Mutating a helical minibinder against a restriction endonuclease subunit S

A tryptophan on a strand marks this site, where it keeps company with a tyrosine and with helices bearing leucines, isoleucines and phenylalanines. The target is a bacterial restriction endonuclease subunit S, possibly just one domain of it, and the binder is a 74-residue minibinder with two helices joined by a loop. Every structure and binding outcome here comes from computational prediction, and none from an assay.

Target sequence: LLKRLWFCSKIQLFYVEKNAFSLKNTLVWFQQKVENLFKVTRGQVLNTNKLKEFPSEKYKYPVFSSKTVNKGLLGYYNEYLFEDAITWTTDGYAGDVNYRKGKFYPTNVCGVLINYEFSNHGVAKSLSLVTHKFVSKGAIPKLMNNVMANIDFYLSKDSLEMQKISKFIELFNGDISLLKRK

Starting binder: DEEEEEMFEKLMEMFEEKMEAFEELKEDMQEKMEENPDATEEQIQFLNKFIESLEDDMLDNMEKQGEEFEEMME

The predicted pose of the binder on its target:
């Protein structure tokens, strides 16, 4: 409890101090339409009985679906369909946007946005902030390809800025087991 | 326990690295905001939302790692 209170107070102080110095209103970020930046497609049907729970030399490619548990990971397969692309969930928990580094296999309920230049965690984050407004309100929430293609969202004109944001987000993948004393 | 204290200090150093990286990133974005005098209110609101969301993700990540740390010490 004491360690959490220290942690929270340090973050709050850090945030307050920096916000007090941010008085000017300038913006580099511009609105773009998804279909103007990306080829909008989706994955393919895959029988989940063919998946392995753990990766191996033969079954090394992650398979993603429209679930959000474990960032959508269903298991591992011996084939892939895409590489270094952004995905979104089309059905159920629709609108969850993620960047997928490396080779992967998305199922048919996993949409795919293809453009290597704009595929990173920063761009995926920016898009994720607006997708909820376009999810259908029917019995099963959906965000279909044609709807995704017409979404307008903001991103930085400076590709280096988006890459810096992406690199910062990658810090969240650290493994604290390495903190153990040797 | 000396071992637990050392591991806790290393965890705090890792958290400080993330917070410093966030502030550097925030300053870079704010500097580039200054270079665009024609920014609309909608653009400003979006950038503030993006920065806030990025900070929230960092805090959530740190909370998760803190929970993992507590489990590791058990």
């Amino acid at each position: 409890l004491l360690k959490r209170l220290w942690f929270c107070s340090k973050i709050q102080l850090f945030y307050v101090e920096k916000n007090a110095f941010s008085l000017k209103n300038t913006l580099v970020w511009f609105q773009q339409k998804v279909e103007n930046l990306f080829k909008v497609t989706r994955g393919q049907v895959l029988n989940t009985n063919k998946l392995k729970e753990f990766p191996s030399e033969k079954y090394k490619y992650p398979v993603f679906s429209s679930k959000t548990v474990n960032k959508g990971l269903l298991g591992y397969y011996n084939e892939y369909l895409f590489e270094d692309a952004i995905t979104w969930t089309t059905d159920g928990y629709a609108g969850d946007v993620n960047y997928r580094k490396g080779k992967f296999y998305p199922t048919n309920v996993c949409g795919v946005l293809i453009n290597y230049e704009f595929s990173n965690h920063g761009v995926a984050k920016s898009l994720s902030l607006v997708t909820h407004k376009f999810v259908s309100k029917g019995a099963i929430p959906k965000l279909m390809n044609n709807v995704m293609a017409n979404i307008d969202f903001y991103l930085s004109k400076d590709s280096l800025e988006m890459q810096k944001i992406s690199k910062f987000i990658e810090l969240f993948n650290g493994d604290i087991s390495l903190l153990k004393r040797k | 326990d000396e071992e637990e204290e050392e591991m806790f200090e290393k965890l705090m150093e890792m958290f400080e690295e993330k917070m410093e990286a966030f502030e550097e990133l925030k300053e870079d974005m704010q500097e580039k905001m200054e270079e665009n005098p024609d920014a609309t209110e909608e653009q400003i609101q979006f950038l503030n939302k993006f920065i806030e969301s990025l900070e929230d993700d960092m805090l959530d990540n740190m909370e998760k790692q803190g929970e993992e740390f507590e489990e590791m010490m058990e």

Each round mutates the best binder so far, the incumbent, and is compared with it. Mutated positions always belong to the binder.

Round 1. What do F15V in helix 1 and E42K in helix 2 do together? Prediction: binding is much weaker, and the starting design stays. F15 rests against the target's F7, whereas the smaller valine finds no lasting partner. E42 lies against the target's Y154, which lysine only grazes. Either loss could be responsible.

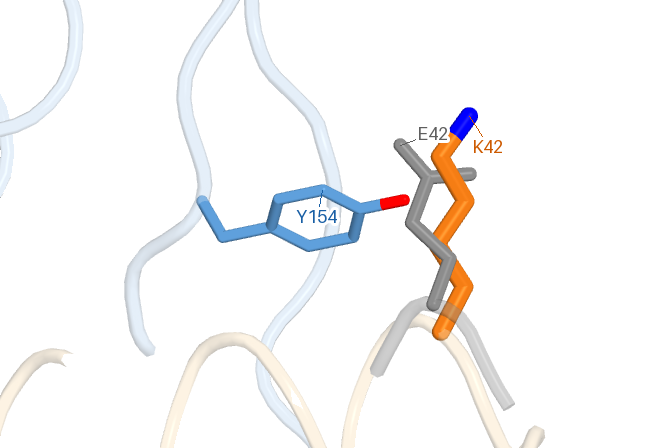
E42K beside the target's Y154, with the old binder overlaid on the new pose, the old side chain gray, the new one orange and target residues blue. Each close-up shows one of several predicted models, with close polar atoms joined by dashes; a bond that most other predictions lack is treated as absent in the text.

Round 2. How does Q30S in helix 1 fare? Prediction: it is expected to hurt, and is dropped. Q30 has no stable target contact, and serine just brushes the target's F21 and L23. The contacts explain little, though serine's lower helix propensity may contribute.

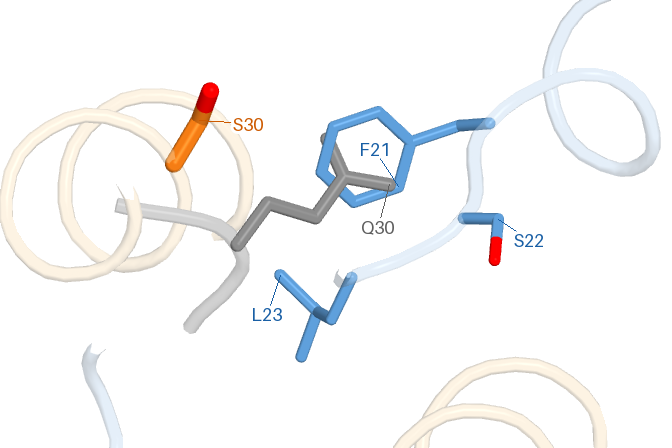
Q30S with the target's F21, S22 and L23.

Round 3. What follows from K18Q and L25I, both in helix 1? Prediction: binding is stronger, and this becomes the incumbent. Glutamine keeps lysine's contact with the target's L171 and adds F172. Isoleucine keeps leucine's contacts with the target's I165 and F168 and adds K164, which also gains a salt bridge to the binder's E24. Shedding a charge beside hydrophobic residues and reshaping a packed side chain are both plausible benefits.

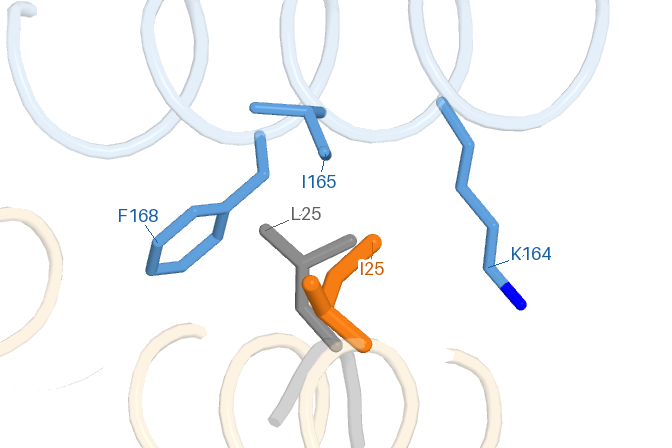
L25I with the target's K164, I165 and F168.

Round 4. What about K32N and M33A, late in helix 1? Prediction: the pair impairs binding and is discarded. K32 forms a salt bridge with the target's D158, while asparagine only skims the target's N25. M33 covers the target's T26 and L27, while alanine holds on to nothing. A charge pair and a packing contact vanish together, so their costs cannot be separated.

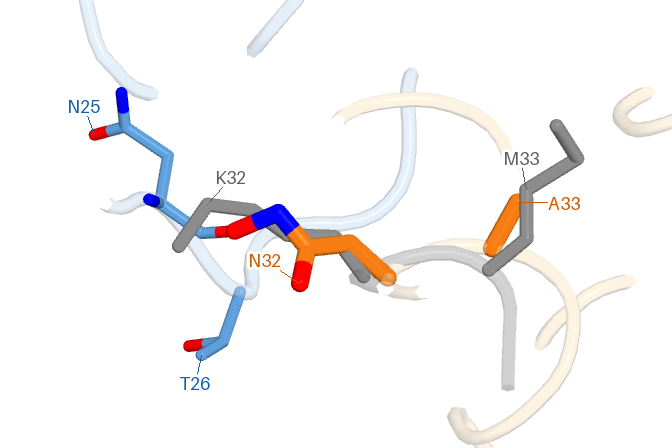
K32N and M33A near the target's N25 and T26, with the old binder overlaid on the new pose.

Round 5. How does I25S in helix 1 compare? Prediction: it is a poorer binder, so isoleucine stays. I25 fits against the target's K164, I165 and F168. With serine the binder shifts, and this position makes only glancing contact with the target's F21 and L23. A small polar group probably cannot cover the surface that leucine and isoleucine both do.

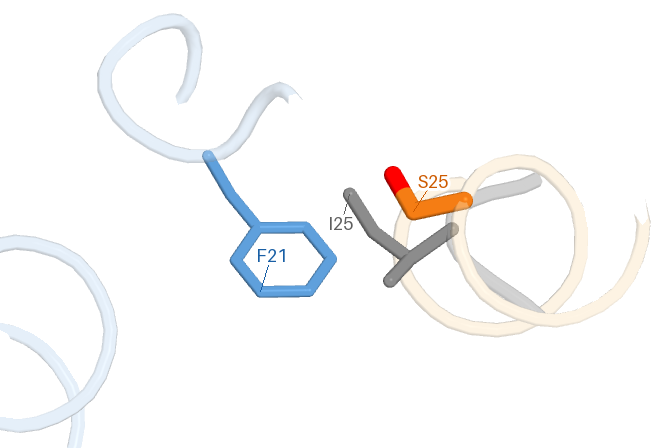
I25S and the target's F21, with the old binder overlaid on the new pose.

Round 6. What is the effect of L11Y and D28E in helix 1? Prediction: binding weakens, and neither is kept. The binder moves, and position 11 trades the target's L179 for I176. Glutamate preserves aspartate's salt bridge to the target's K164. That makes the bulkier tyrosine the likelier cause, although it is not tested alone.

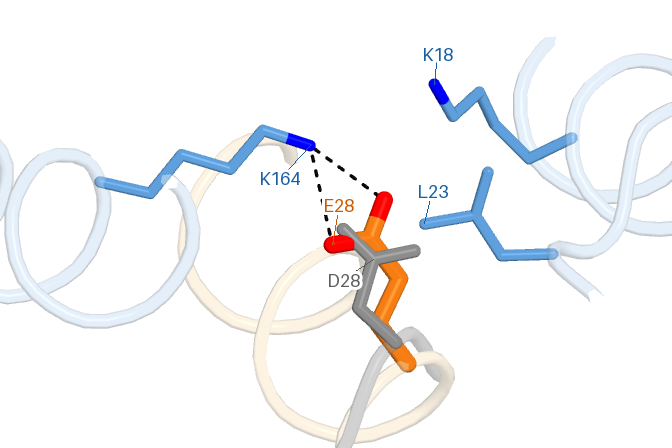
D28E with the target's K18, L23 and K164, the old binder overlaid on the new pose.

Round 7. What happens with L54P and D57Q in helix 2? Prediction: binding is severely impaired, and the incumbent stands. L54 nestles against the target's I165, F168 and I169, while D57 pairs with the target's K125 and touches F172. The variant cannot be placed reliably, so its contacts are unknown. Proline tends to break helices and glutamine removes the charge, and either could matter.

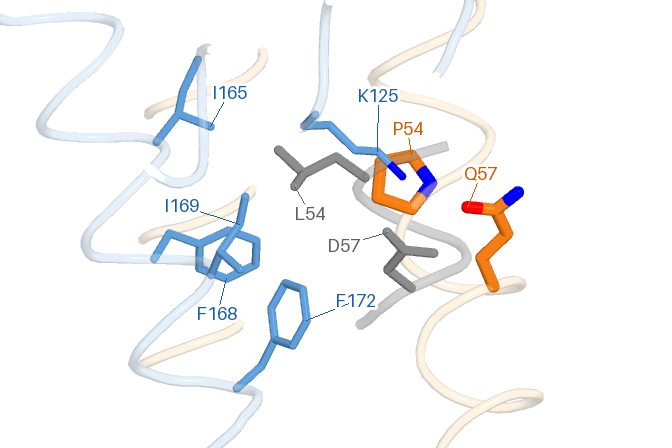
L54P and D57Q overlaid on the earlier pose, with the target's K125, I165, F168, I169 and F172.

Round 8. How do M12Y in helix 1 and M58Y in helix 2 fare? Prediction: they are expected to hurt greatly, and are set aside. Position 12, previously without a stable partner, reaches the target's W6. Position 58 keeps the target's F168 and F172 and adds F14, while the binder's A21 loses F168. The added contacts do not explain the result, though rigid rings may fit less well than flexible methionines.

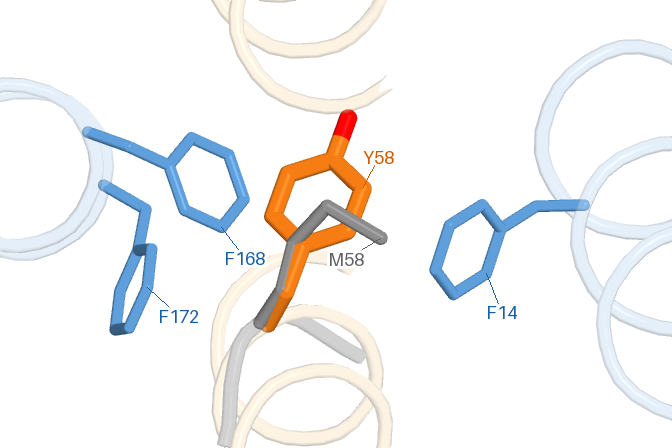
M58Y with the target's F14, F168 and F172.

Round 9. What do S53R and L54R in helix 2 bring? Prediction: a far poorer binder, which is not retained. S53 hydrogen-bonds to the target's K125 and touches L129, and L54 sits on the target's I165, F168 and I169. No dependable pose emerges for the variant. Two long cations probably suit neither a hydrophobic patch nor a neighboring lysine.

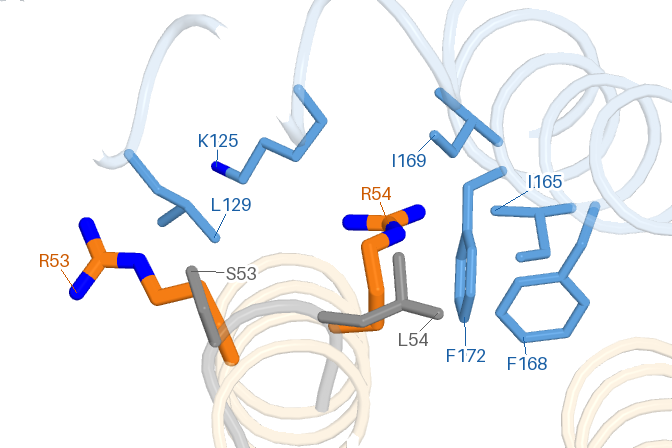
S53R and L54R with the target's K125, L129, I165, F168, I169 and F172.

Round 10. What comes of Q43L and K49Q in helix 2? Prediction: binding improves, making this the new incumbent. Leucine gives up glutamine's hydrogen bond to the backbone of the target's W29 but packs against that residue, retaining L27 and Y154. Q49 loses lysine's hydrogen bond to the target's L129 backbone. The pose shifts, and the binder's K32 switches its salt bridge from the target's D158 to E161. Nonpolar packing by the tryptophan may outweigh the lost bonds, but the credit belongs to the pair.

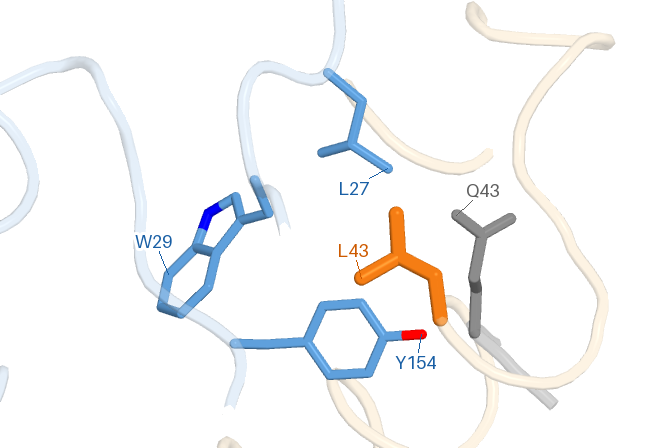
Q43L with the target's L27, W29 and Y154, the old binder overlaid on the new pose.

Round 11. What does K10S in helix 1 do? Prediction: binding is much weaker, so lysine remains. K10 lies against the target's L179, whereas serine meets the target's F7 in a displaced pose. The binder's M7, Q18 and A21 lose the target's L179, L171 and F168, respectively. Lysine's long hydrocarbon stem may help seat the whole helix.

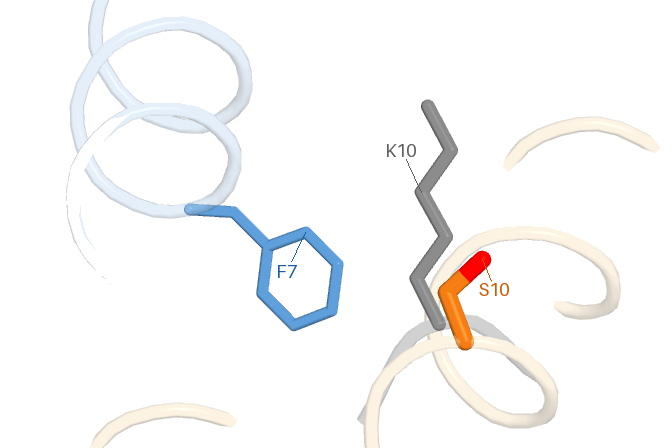
K10S and the target's F7, with the old binder overlaid on the new pose.

Round 12. How do I44L and F69V in helix 2 compare? Prediction: binding is essentially unchanged, and the incumbent is kept. Position 44 loses a faint touch on the target's L27. Valine meets the target's I176, where F69 has no lasting contact. Both positions appear peripheral, unless their effects cancel.

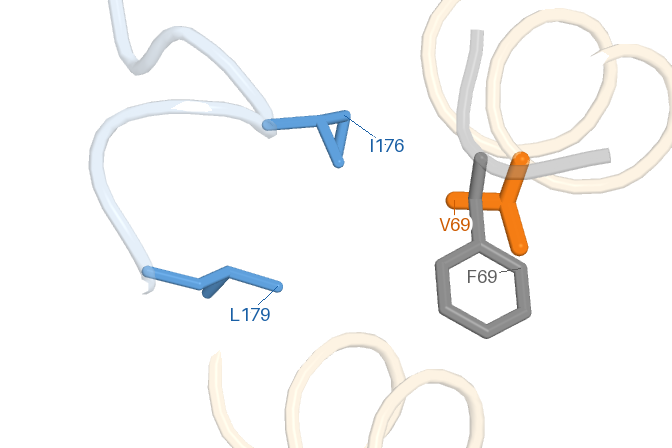
F69V with the target's I176 and L179.

Round 13. What is the effect of F50L in helix 2? Prediction: it is a better binder and takes over as incumbent. Phenylalanine touches the target's W29, K125, S126, L129 and I165, while leucine keeps only W29 and L129. The lost contacts do not account for the gain. Perhaps the smaller side chain stays hydrophobic while crowding the site less.

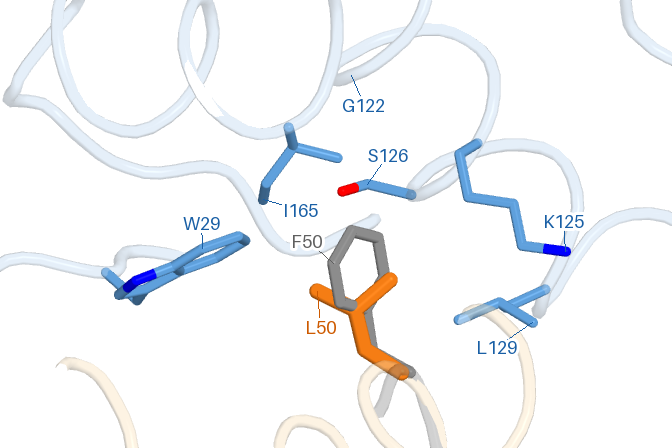
F50L with the target's W29, G122, K125, S126, L129 and I165.

Round 14. What about Q65R in helix 2? Prediction: it makes little difference and is not adopted. Glutamine rests on the target's I176, whereas arginine hydrogen-bonds to the backbone of the target's G174. This looks like an even trade between two long polar side chains.

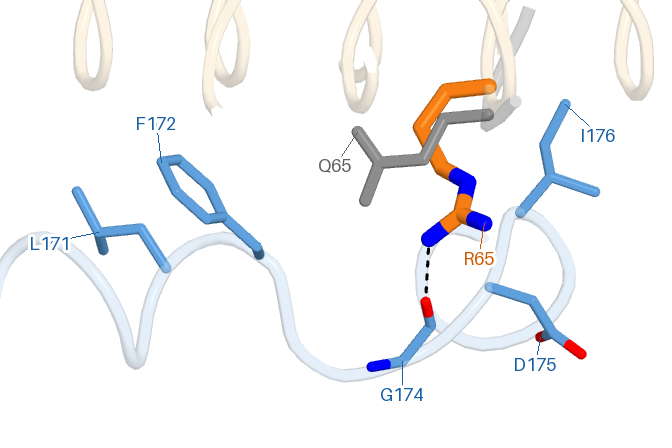
Q65R with the target's L171, F172, G174, D175 and I176.

Round 15. How do N36H in the loop and L43Y in helix 2 fare? Prediction: they are expected to hurt, and both are dropped. Position 36 moves from the target's L27 to T26. Tyrosine keeps leucine's partners, the target's L27, W29 and Y154, but the binder's E42 loses its hydrogen bond and packing with Y154. The larger ring may crowd that neighbor, though histidine could also be responsible.

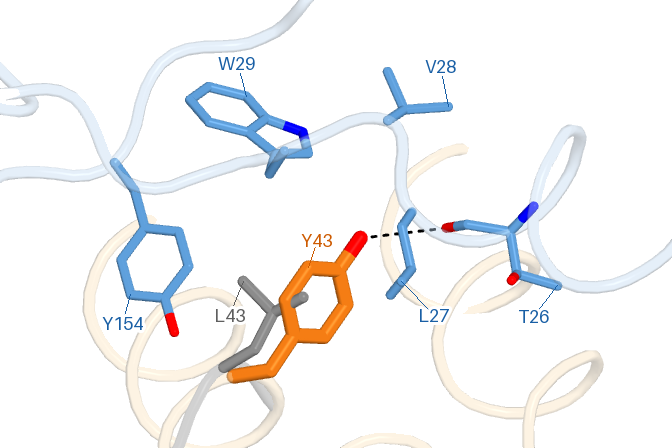
L43Y with the target's T26, L27, V28, W29 and Y154.

Round 16. What follows when N36H in the loop is paired with Q65F in helix 2? Prediction: binding is weaker, and the incumbent holds. Histidine here keeps the target's L27, bonds to its backbone and adds T26. Phenylalanine extends glutamine's contact with the target's I176 to G174 and D175. These gains leave the decline unexplained. N36H appears in both this round and the previous one, but never alone.

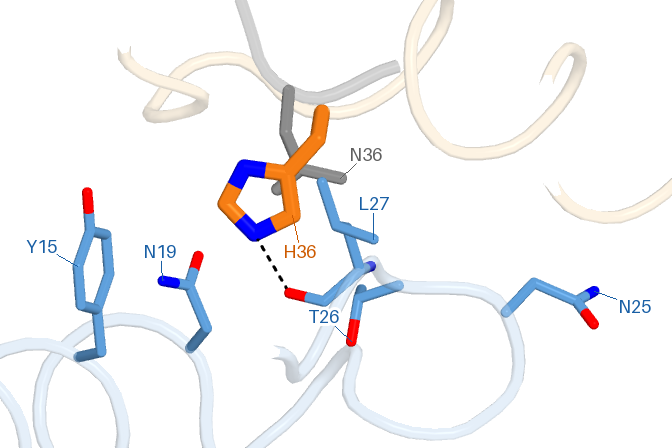
N36H with the target's Y15, N19, N25, T26 and L27.

Round 17. What does Q18F in helix 1 do? Prediction: it sharply impairs binding, so glutamine stays. Q18 touches the target's L171, while phenylalanine meets the target's E17, K18, F168 and F172 in an altered pose. The binder's K10, E17 and A21 lose the target's L179, L171 and F168, respectively. The ring seems to pull helix 1 from a seat that the more slender lysine and glutamine allow.

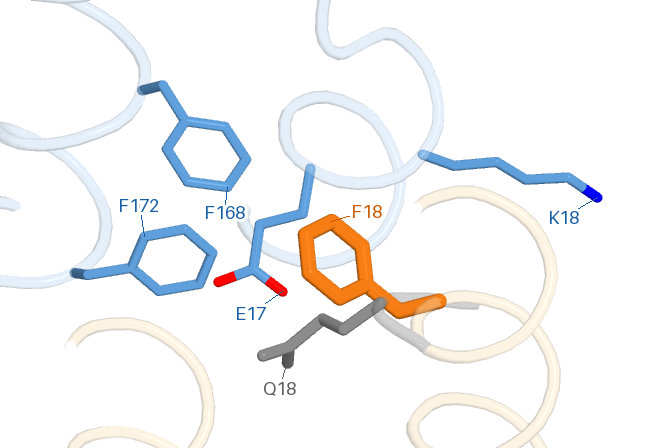
Q18F with the target's E17, K18, F168 and F172, the old binder overlaid on the new pose.

The best design overall is the round 13 incumbent, carrying K18Q, L25I, Q43L, K49Q and F50L. Its predicted binding is far stronger than that of the start, and its interface is modelled with confidence.

Final binder: DEEEEEMFEKLMEMFEEQMEAFEEIKEDMQEKMEENPDATEELIQFLNQLIESLEDDMLDNMEKQGEEFEEMME

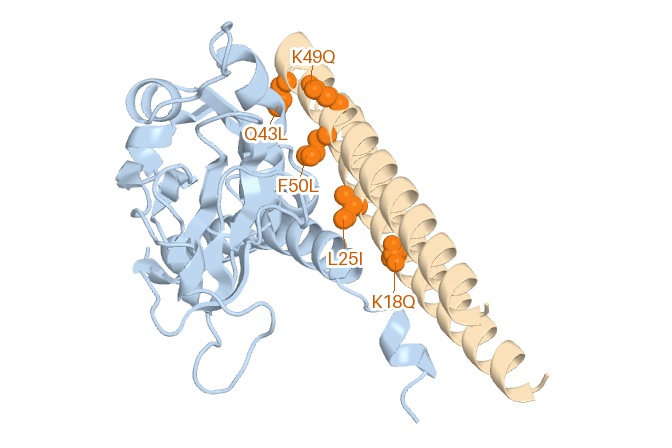
The final complex, with the target pale blue, the binder pale orange and the side chains that differ from the start as orange spheres.

The predictions favor a binder that covers two hydrophobic patches with well-fitted side chains. The target's L27, W29, L129 and Y154 take the binder's L43, F46, L47 and L50, with leucine preferred to phenylalanine at 50. The target's I165, F168, I169 and F172 take the binder's I25, L54 and M58. Along helix 1, the predictions favor a long side chain at 10 against the target's L179 and a slender one at 18 against L171. Around the patches, the binder's E24, K32 and D57 pair with the target's K164, E161 and K125, and the binder's E42 and S53 hydrogen-bond to the target's Y154 and K125, though none of these bonds is tested alone.

The predictions disfavor serine at binder positions 10, 25 and 30 and phenylalanine at 18. From paired mutations, they also caution against proline or arginine at 54, tyrosine at 11, 12, 43 or 58, and histidine at 36. Touching more target residues does not by itself strengthen predicted binding.